# Changing a Three-Helix Binder at the Helical Face of a DUF2057 Domain Protein

## The target surface and the starting design

The surface that the binder covers is one helix of the target, together with the edge of a neighbouring strand and the loops around them. The target is the DUF2057 domain-containing protein from Alginatibacterium sediminis, and the binder is a designed chain of 80 residues. The structures and binding outcomes described here are all computed, not measured, and experiments might show something different.

Target sequence: MMNTTTTLLTAAALFGAFTVNAATINTGPGVIVSAIDGVNTTLETRHSTQLNPGTYELAVRYGIQDHSSNDASYFHSERQIITVNVQDSDLTVSVPSYYADPEVAAYHFARSPQIIVK

Starting design: SKKEAEFQRLKKEAFDLQDKLMVAKVERGIREGHSKEEIRKDIAKSLFNFLKIVQKAEETNDLNLMRKLIKLVKKLIKQQ

Predicted structure:
């Protein structure tokens, strides 16, 4: 039974070699990712997740989070589906940064969505 | 679909009217001597309320709610 320890170490080394090169996907202000490749998830505004290299369809919304103490009202745009090619560099999903007030930004996004991936 | 096309037509009409409401609110705020910040706050509140109704109509695919929204915005314009 002297080979059992060597076998476990060898398997661990091979297993570990399969987990390299994920990239970070970040969300900008107001941006929410609600699904990846049709699988419901929630990547909240100003958060991040890890994705292996590949091509993904992201469901993206723009949202205003009302932090009012009485009922926490929210607005979320309709979902927009975008295709993202993830390689070895980090990406950020955002909207144009020159929207003045959150309500104005949400209004313009709801009328004519613009999503930036850099 | 024919229903989706009508929804988008109503949505465009609602947004065009909401633009007119925002202009009317700015004009009223100036007439009443409100500060720029008071006018911006009124605009933001109006936009949020409008967007909540659009969101509800989108979630339920409710053409009648969009028609009611259009009537409401027209009424609000007249009240400025």
């Amino acid at each position: 039974m002297m080979n059992t320890t060597t076998t476990l170490l060898t398997a661990a080394a091979l297993f570990g070699a399969f987990t390299v090169n994920a990239a970070t996907i970040n969300t900008g202000p107001g941006v929410i990712v609600s699904a990846i490749d049709g699988v419901n998830t929630t990547l909240e505004t100003r958060h991040s997740t890890q994705l292996n290299p590949g091509t993904y369809e992201l469901a993206v919304r723009y949202g205003i989070q009302d932090h009012s103490s009485n009922d926490a009202s929210y607005f979320h745009s309709e979902r927009q589906i975008i295709t993202v090619n993830v390689q070895d560099s980090d990406l950020t999903v955002s909207v144009p940064s020159y929207y003045a007030d959150p309500e104005v930004a949400a209004y313009h996004f709801a009328r004519s969505p613009q999503i930036i991936v850099k | 679909s024919k229903k989706e096309a009508e929804f988008q037509r109503l949505k465009k009409e609602a947004f065009d009217l909401q633009d007119k409401l925002m202009v009317a609110k700015v004009e009223r705020g100036i007439r009443e001597g409100h500060s720029k910040e008071e006018i911006r706050k009124d605009i933001a509140k109006s936009l949020f309320n409008f967007l909540k109704i659009v969101q509800k109509a989108e979630e339920t695919n409710d053409l009648n709610l969009m028609r009611k929204l259009i009537k409401l915005v027209k009424k609000l314009i007249k009240q400025q």

The target's helix presents Pro102, Glu103, Val104, Ala106, Tyr107, Phe109, Ala110 and Arg111. Beside it lie Tyr74, Phe75, His76 and Ser77 of a strand, with Asp66, Ser73 and Glu78 in loops. The site is therefore mixed: an apolar and aromatic centre, with charged residues around it.

The starting design met this surface with its first two helices. From helix 1, Phe15 packed on target Tyr107, Ala110 and Arg111, while Asp16 and Asp19 formed salt bridges with Arg111. From helix 2, Leu47, Phe48, Phe50 and Leu51 supplied apolar contacts. Lys52 and Gln55 each used their side chains to hydrogen-bond to the target's backbone, at Tyr74 and His76 respectively. Each candidate below was compared with the working design, meaning the best design up to that point, and replaced it only if predicted to bind better.

## Glu59Lys

Carrying Glu59Lys, the binder was predicted to be essentially unchanged in binding relative to the working design, which stayed as it was. Glu59, on helix 2, had made no steady contact with the target. Lys59 came only marginally within reach of target Glu78. Elsewhere, Lys52 lost its hydrogen bond to the backbone of Tyr74, and binder Glu58 no longer packed on Glu78. The new lysine has the opposite charge to Glu78, but so slight a contact probably contributed little.

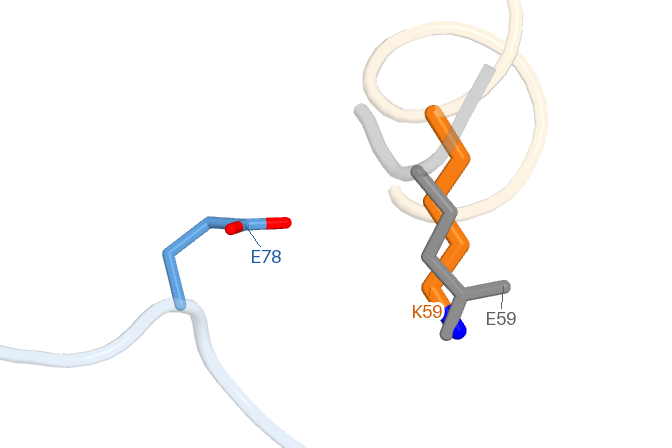
Glu59Lys in close-up, with the old side chain in gray, the new one in orange and target residue Glu78 in blue. The close-ups each come from a single predicted structure, whose polar contacts are dashed; the description keeps to bonds found in a majority of the models.

## Leu47Ile

Relative to the working design, Leu47Ile seemed to leave predicted complex formation unaffected, and it was not carried forward. Leu47 sits on helix 2, against target Glu103, Val104 and Tyr107, and Ile47 packed on the same three residues. Met22, on helix 1, also gained contact with Tyr107. Leucine and isoleucine are equally apolar and alike in size, which probably explains why the exchange mattered so little.

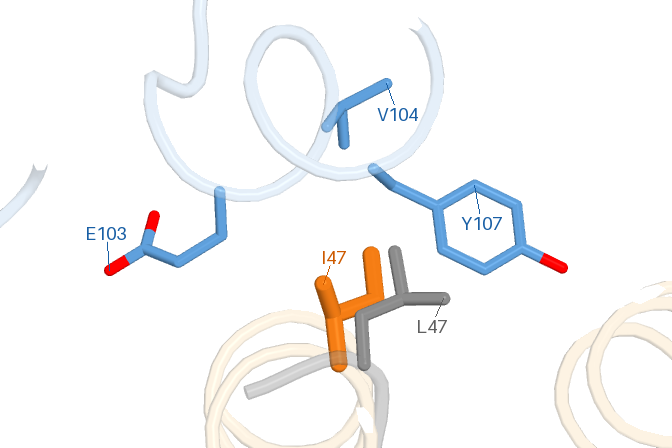
Leu47Ile in close-up, with target residues Glu103, Val104 and Tyr107.

## Phe15Tyr and Leu51Ile

The predicted outcome of Phe15Tyr with Leu51Ile was a loss of binding, and the working design was kept. Phe15 had packed on target Tyr107, Ala110 and Arg111, and its backbone had hydrogen-bonded to Tyr107. Tyr15 kept that backbone bond and added a side-chain hydrogen bond to the backbone of Arg111, but it no longer packed on Ala110. On helix 2, Ile51 kept Leu51's contacts with Phe75, Ala106 and Tyr107 and added Ala110. Lys52 again lost its bond to the backbone of Tyr74. A polar hydroxyl in a largely apolar contact may have been costly, but the two changes came together and neither can be blamed alone.

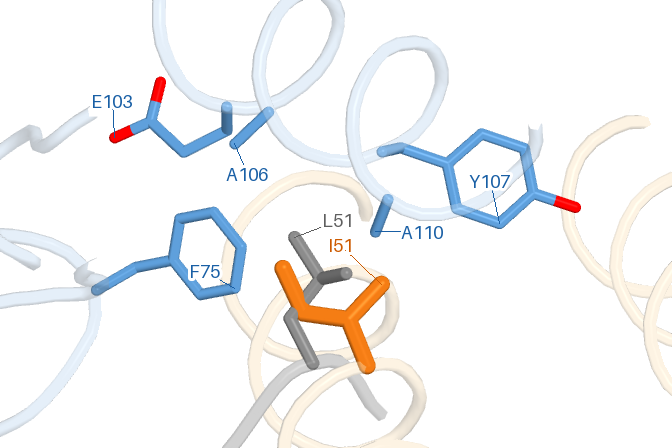
Leu51Ile in close-up, with target residues Phe75, Glu103, Ala106, Tyr107 and Ala110.

## Leu51Phe and Gln55Asn

Binding to the target was examined for the candidate with Leu51Phe and Gln55Asn, and the predicted result was a large loss relative to the working design, which remained in place. Leu51 had packed on target Phe75, Ala106 and Tyr107. Gln55, one turn further along helix 2, had packed on Phe75 and hydrogen-bonded through its side chain to the backbone of His76. The model could not settle on a reliable arrangement for the altered complex, so no new contacts can be described. Phenylalanine is bulkier than leucine, and asparagine is shorter than glutamine; either difference could have disturbed the fit.

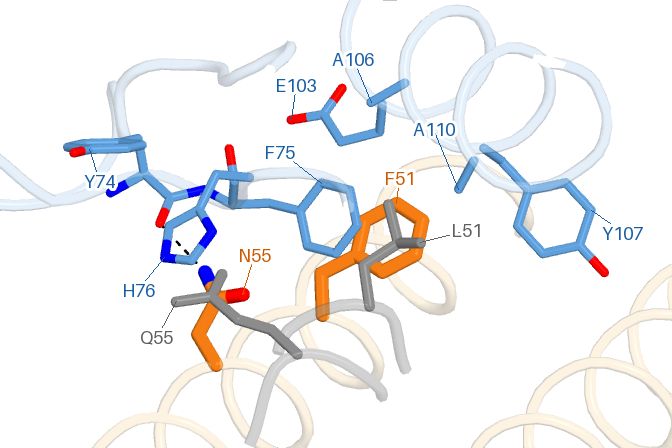
Leu51Phe and Gln55Asn in close-up, with target residues including Phe75, His76, Ala106 and Tyr107.

## Leu47Ile and Leu51Ala

The candidate with Leu47Ile and Leu51Ala was assessed, and the predicted verdict was beneficial: it became the new working design. Ile47 kept Leu47's contacts with target Glu103, Val104 and Tyr107. Ala51 still packed on Phe75 and Ala106 but gave up Tyr107. Around them, Lys11 gained packing on Arg111, Phe48 gained Ala106, and the side chain of Lys52 hydrogen-bonded to Ser73 instead of the backbone of Tyr74. Phe15 lost its backbone bond to Tyr107. Leu47Ile alone had been neutral, so the gain points towards Leu51Ala or the pairing. A smaller side chain at position 51 may have let its neighbours settle closer.

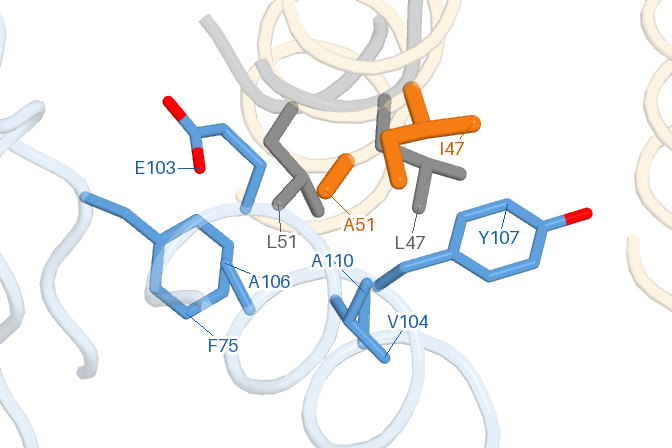
Leu51Ala and Leu47Ile in close-up, with target residues including Phe75, Glu103, Val104, Ala106 and Tyr107.

## Ala51Val

Carrying Ala51Val, the binder was predicted to be impaired in binding relative to the working design, so Ala51 was retained. Ala51 had packed on target Phe75 and Ala106. Val51 kept Phe75, lost Ala106, and reached Tyr107 and Ala110. Phe15 regained its backbone hydrogen bond to Tyr107, but Phe48 lost Ala106 and Lys52 lost its bond to Ser73. The larger side chain made more contacts of its own, apparently at the expense of those beside it.

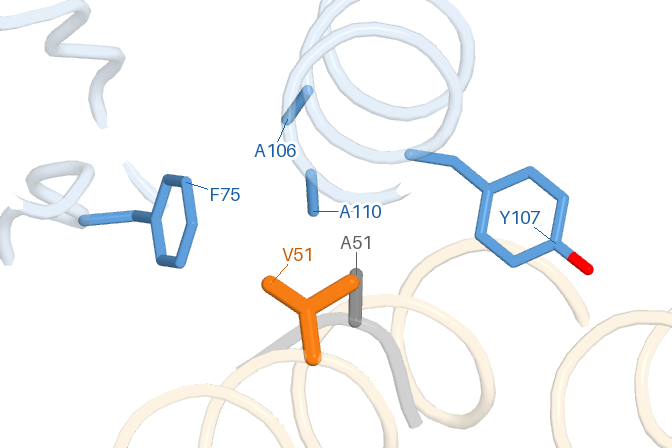
Ala51Val in close-up, with target residues Phe75, Ala106, Tyr107 and Ala110.

## Asp19Pro

Relative to the working design, Asp19Pro seemed to disfavor complex formation in the prediction, and it was dropped. Asp19, on helix 1, had hydrogen-bonded to target Tyr107 and formed a salt bridge with Arg111. Pro19 kept only a faint contact with Tyr107. The likeliest reason is the loss of the negative charge that had paired with the positive charge of Arg111.

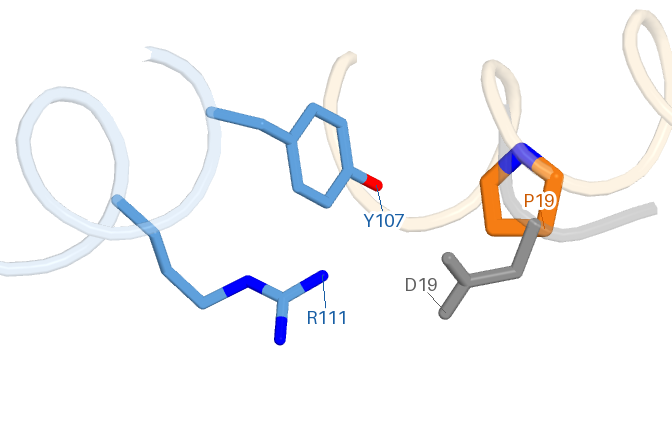
Asp19Pro in close-up, with target residues Tyr107 and Arg111.

## Glu58Asp

The predicted outcome of Glu58Asp was a gain in binding to the target, and the change was carried forward. In the working design, Glu58 only grazed target Ala110 and Pro113, and Asp58 did the same. The differences lay next to it on helix 2, where Gln55 gained packing on Phe109 and Glu59 gained packing on Ser77. Both residues are acidic, and the contacts at position 58 itself do not explain the improvement.

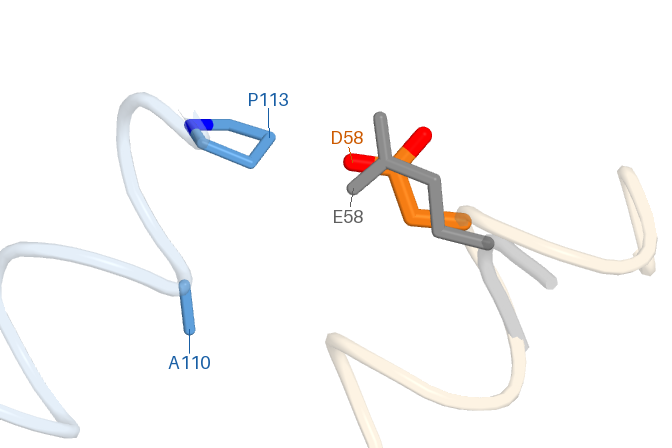
Glu58Asp in close-up, with target residues Ala110 and Pro113.

## Glu59Lys, tried again

Binding to the target was examined for Glu59Lys in the current working design, and the predicted result was a large loss, so Glu59 stayed. This residue was now engaged: it packed on target Ser77 and Glu78, and its side chain hydrogen-bonded to the backbone of Glu78, despite the like charge close by. Lys59 packed on Glu78 alone. Gln55 exchanged Phe109 for Ser77, and Lys11 lost a hydrogen bond to the backbone of Arg111. The same change had been neutral when Glu59 had no steady contact. Here, removing the like charge probably did not make up for the lost hydrogen bond.

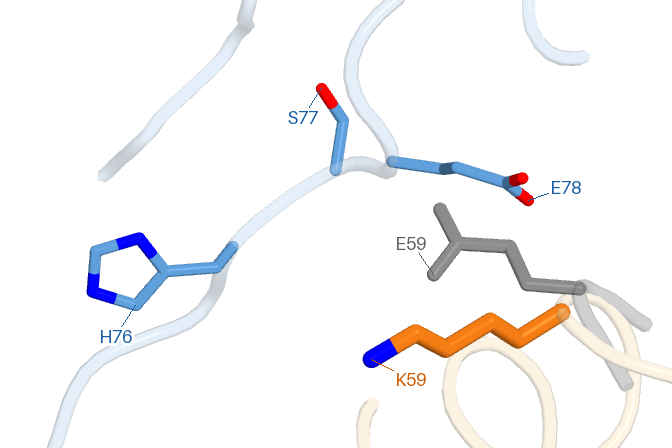
Glu59Lys in close-up, with target residues His76, Ser77 and Glu78.

## His34Asp, Ile47Leu and Ala51Leu

The candidate with His34Asp, Ile47Leu and Ala51Leu was assessed, and the predicted verdict was detrimental; the working design was unchanged. Position 34 lies in a loop and made no steady target contact before or after. Leu47 kept Ile47's contacts with target Glu103, Val104 and Tyr107, while Leu51 added Tyr107 to Phe75 and Ala106. Asp16 gained a salt bridge with Arg111, yet Lys11 lost its packing on Arg111 and its hydrogen bonds to the backbone of Ala110 and Arg111. The result is consistent with excess bulk at position 51, though three changes together cannot prove it.

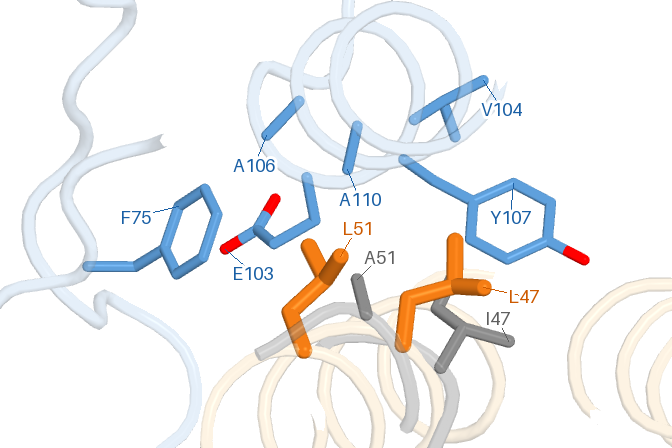
Ala51Leu and Ile47Leu in close-up, with target residues including Phe75, Glu103, Val104, Ala106 and Tyr107.

## Met22Phe, Val54Pro and Glu59Asn

Carrying Met22Phe, Val54Pro and Glu59Asn, the binder was predicted to be severely impaired relative to the working design, which was retained. Met22 had packed on target Tyr107, Val54 on Ala110, and Glu59 on Ser77 and Glu78, with its side-chain bond to the backbone of Glu78. No dependable arrangement emerged for the new complex. Proline is poorly suited to the middle of a helix, so Val54Pro is a plausible cause, but the other changes were not separated from it.

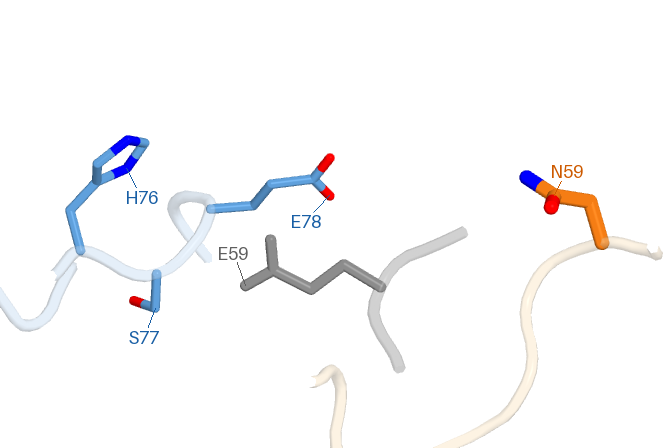
Glu59Asn in close-up, laid onto the earlier design's pose, with target residues His76, Ser77 and Glu78.

## Phe15Ala, Phe48Tyr and Phe50Trp

Relative to the working design, Phe15Ala, Phe48Tyr and Phe50Trp together seemed to disfavor complex formation strongly in the prediction, and none was kept. Phe15 had packed on target Tyr107, Ala110 and Arg111, and Phe50 on Tyr107. Phe48 had covered a wider patch that included Asp66, Phe75, Glu103 and Ala106. The modelled complex was too uncertain to show replacement contacts. Alanine removes the whole ring at position 15, which may have contributed, but the trial does not divide the loss among the three.

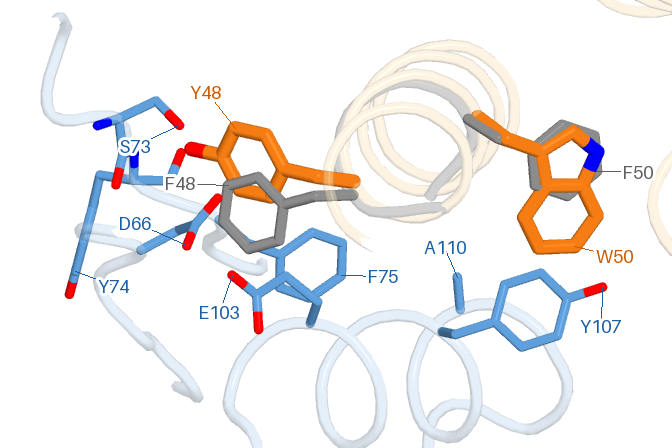
Phe48Tyr and Phe50Trp in close-up, laid onto the earlier design's pose, with target residues including Asp66, Phe75, Glu103 and Tyr107.

## Asp19Glu, Phe48Met and Leu76Gln

The predicted outcome of Asp19Glu, Phe48Met and Leu76Gln was a gain in binding, and all three changes entered the working design. Glu19 kept the salt bridge with target Arg111 but not the hydrogen bond to Tyr107. Met48 still packed on Asp66, Glu103 and Ala106, giving up Ser73, Tyr74 and Phe75. Position 76, on helix 3, made no steady target contact before or after. Lys52 now packed on Asp66 and formed a salt bridge with it. That new pairing of opposite charges may account for part of the gain, although the separate contributions remain unknown.

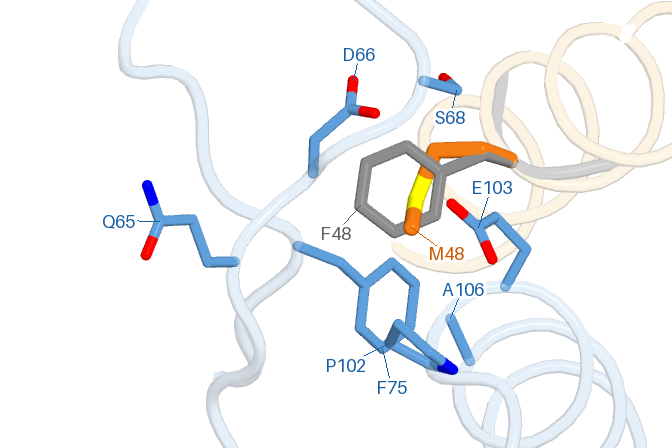
Phe48Met in close-up, with target residues including Asp66, Phe75, Glu103 and Ala106.

## Phe15Ile

Binding to the target was examined for Phe15Ile, and the predicted result was a large loss relative to the working design, so Phe15 remained. It had packed on target Tyr107, Ala110 and Arg111; with isoleucine, no trustworthy arrangement was found. Isoleucine is apolar but has no ring, which suggests that an apolar side chain alone is not enough here.

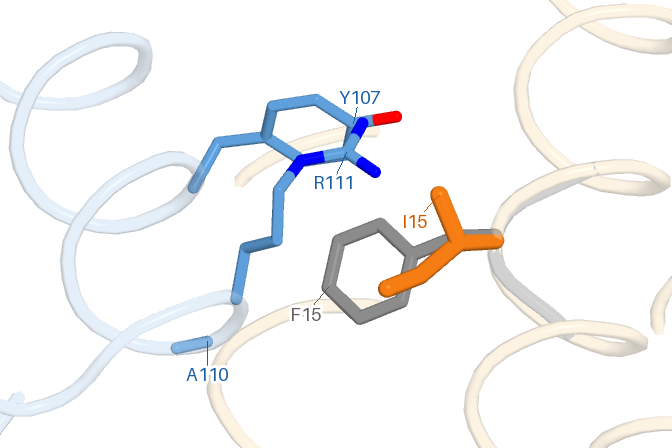
Phe15Ile in close-up, laid onto the earlier design's pose, with target residues Tyr107, Ala110 and Arg111.

## Ala51Tyr and Val54Pro

The candidate with Ala51Tyr and Val54Pro was assessed, and the predicted verdict was strongly detrimental; neither change was adopted. Ala51 had packed on target Phe75 and Ala106, and Val54 on Ala110. The prediction offered no firm arrangement to replace these contacts. Tyrosine is far larger than alanine and proline tends to break helices, so either could be responsible.

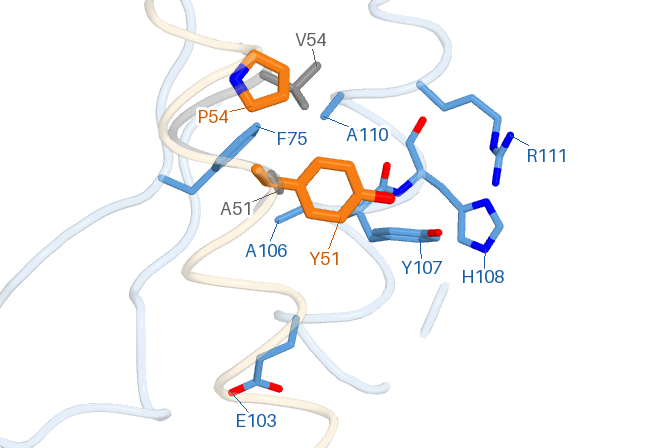
Ala51Tyr and Val54Pro in close-up, laid onto the earlier design's pose, with target residues including Phe75, Ala106, Tyr107 and Ala110.

## Gln55Asp

Carrying Gln55Asp, the binder was predicted to be greatly impaired in binding relative to the working design, which kept Gln55. That glutamine had packed on target Phe75 and Phe109. The model could not place the aspartate candidate with confidence. Aspartate is shorter as well as charged, and either property could weaken packing against two aromatic residues.

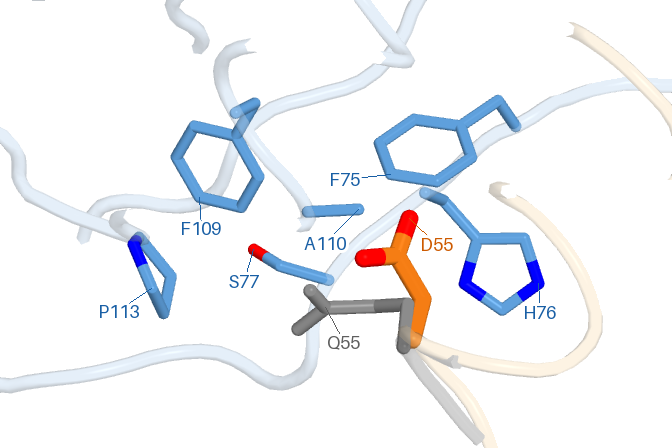
Gln55Asp in close-up, laid onto the earlier design's pose, with target residues including Phe75, His76, Phe109 and Ala110.

## Phe50Trp

Relative to the working design, Phe50Trp seemed to disfavor complex formation strongly in the prediction, and Phe50 was retained. Phe50 had packed on target Tyr107, and no reliable arrangement was found with tryptophan in its place. Tryptophan is also aromatic but larger, so the extra size is the likelier problem.

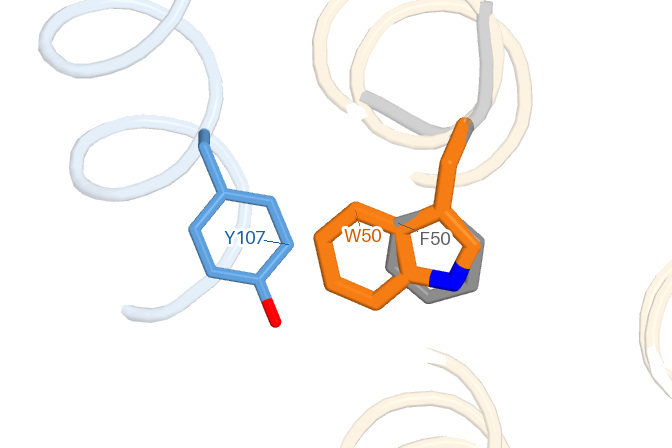
Phe50Trp in close-up, laid onto the earlier design's pose, with target residue Tyr107.

## Lys11Trp, Ala44Val and Phe50Gly

The predicted outcome of Lys11Trp, Ala44Val and Phe50Gly was a large loss of binding, and the working design stood. Lys11 had packed on target Arg111, with side-chain hydrogen bonds to the backbone of Ala110 and Arg111. Ala44 had packed on Glu103, and Phe50 on Tyr107. No clear arrangement emerged for the altered complex. Tryptophan lacks lysine's charge and glycine has no side chain to pack, but the trial cannot say which change mattered most.

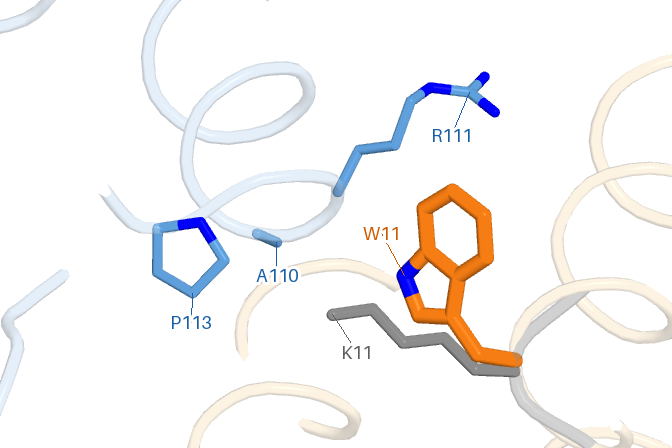
Lys11Trp in close-up, laid onto the earlier design's pose, with target residues Ala110, Arg111 and Pro113.

## The final design

The best design overall was the one carrying Asp19Glu, Leu47Ile, Phe48Met, Leu51Ala, Glu58Asp and Leu76Gln. It was predicted to bind far better than the starting design, and its modelled interface was a confident one. Whether it binds in reality is unknown.

Final design: SKKEAEFQRLKKEAFDLQEKLMVAKVERGIREGHSKEEIRKDIAKSIMNFAKIVQKADETNDLNLMRKLIKLVKKQIKQQ

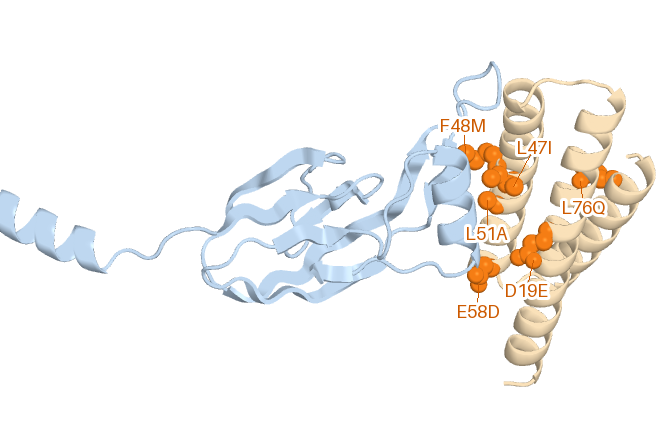
The whole final complex, with the target in pale blue, the binder in pale orange, and the side chains that differ from the start as orange spheres.

## What this target wants from a binder

The predictions favor a binder that packs closely around the target's Tyr107 and answers the charges near it. Phenylalanine is the preferred residue at position 15: isoleucine alone was strongly unfavorable, and tyrosine and alanine also did poorly, though in company. Phenylalanine is likewise favored at position 50, where tryptophan alone was strongly unfavorable. Position 47 needs an apolar side chain, and leucine and isoleucine appear interchangeable.

Position 51, against Phe75 and Ala106, is best kept small. Valine alone weakened the prediction, and every larger residue tried there alongside other changes also fared worse. Position 55 favors glutamine, since aspartate alone was very damaging and asparagine failed in combination.

Charge matters at the edges. An acid at position 19 suits Arg111, while proline there is best avoided. Lys52 can pair with Asp66, and Lys11 can hold the backbone of Ala110 and Arg111, although neither role was tested by a change made alone. Glu59 is worth keeping once it bonds to the backbone of Glu78, even though the two charges are alike. Aspartate at position 58 was favored for reasons the contacts do not show. Methionine at position 48 is compatible with the best design, but its own contribution remains unresolved. Proline at position 54 is a sensible thing to avoid, with the reservation that it was only ever tried alongside other changes.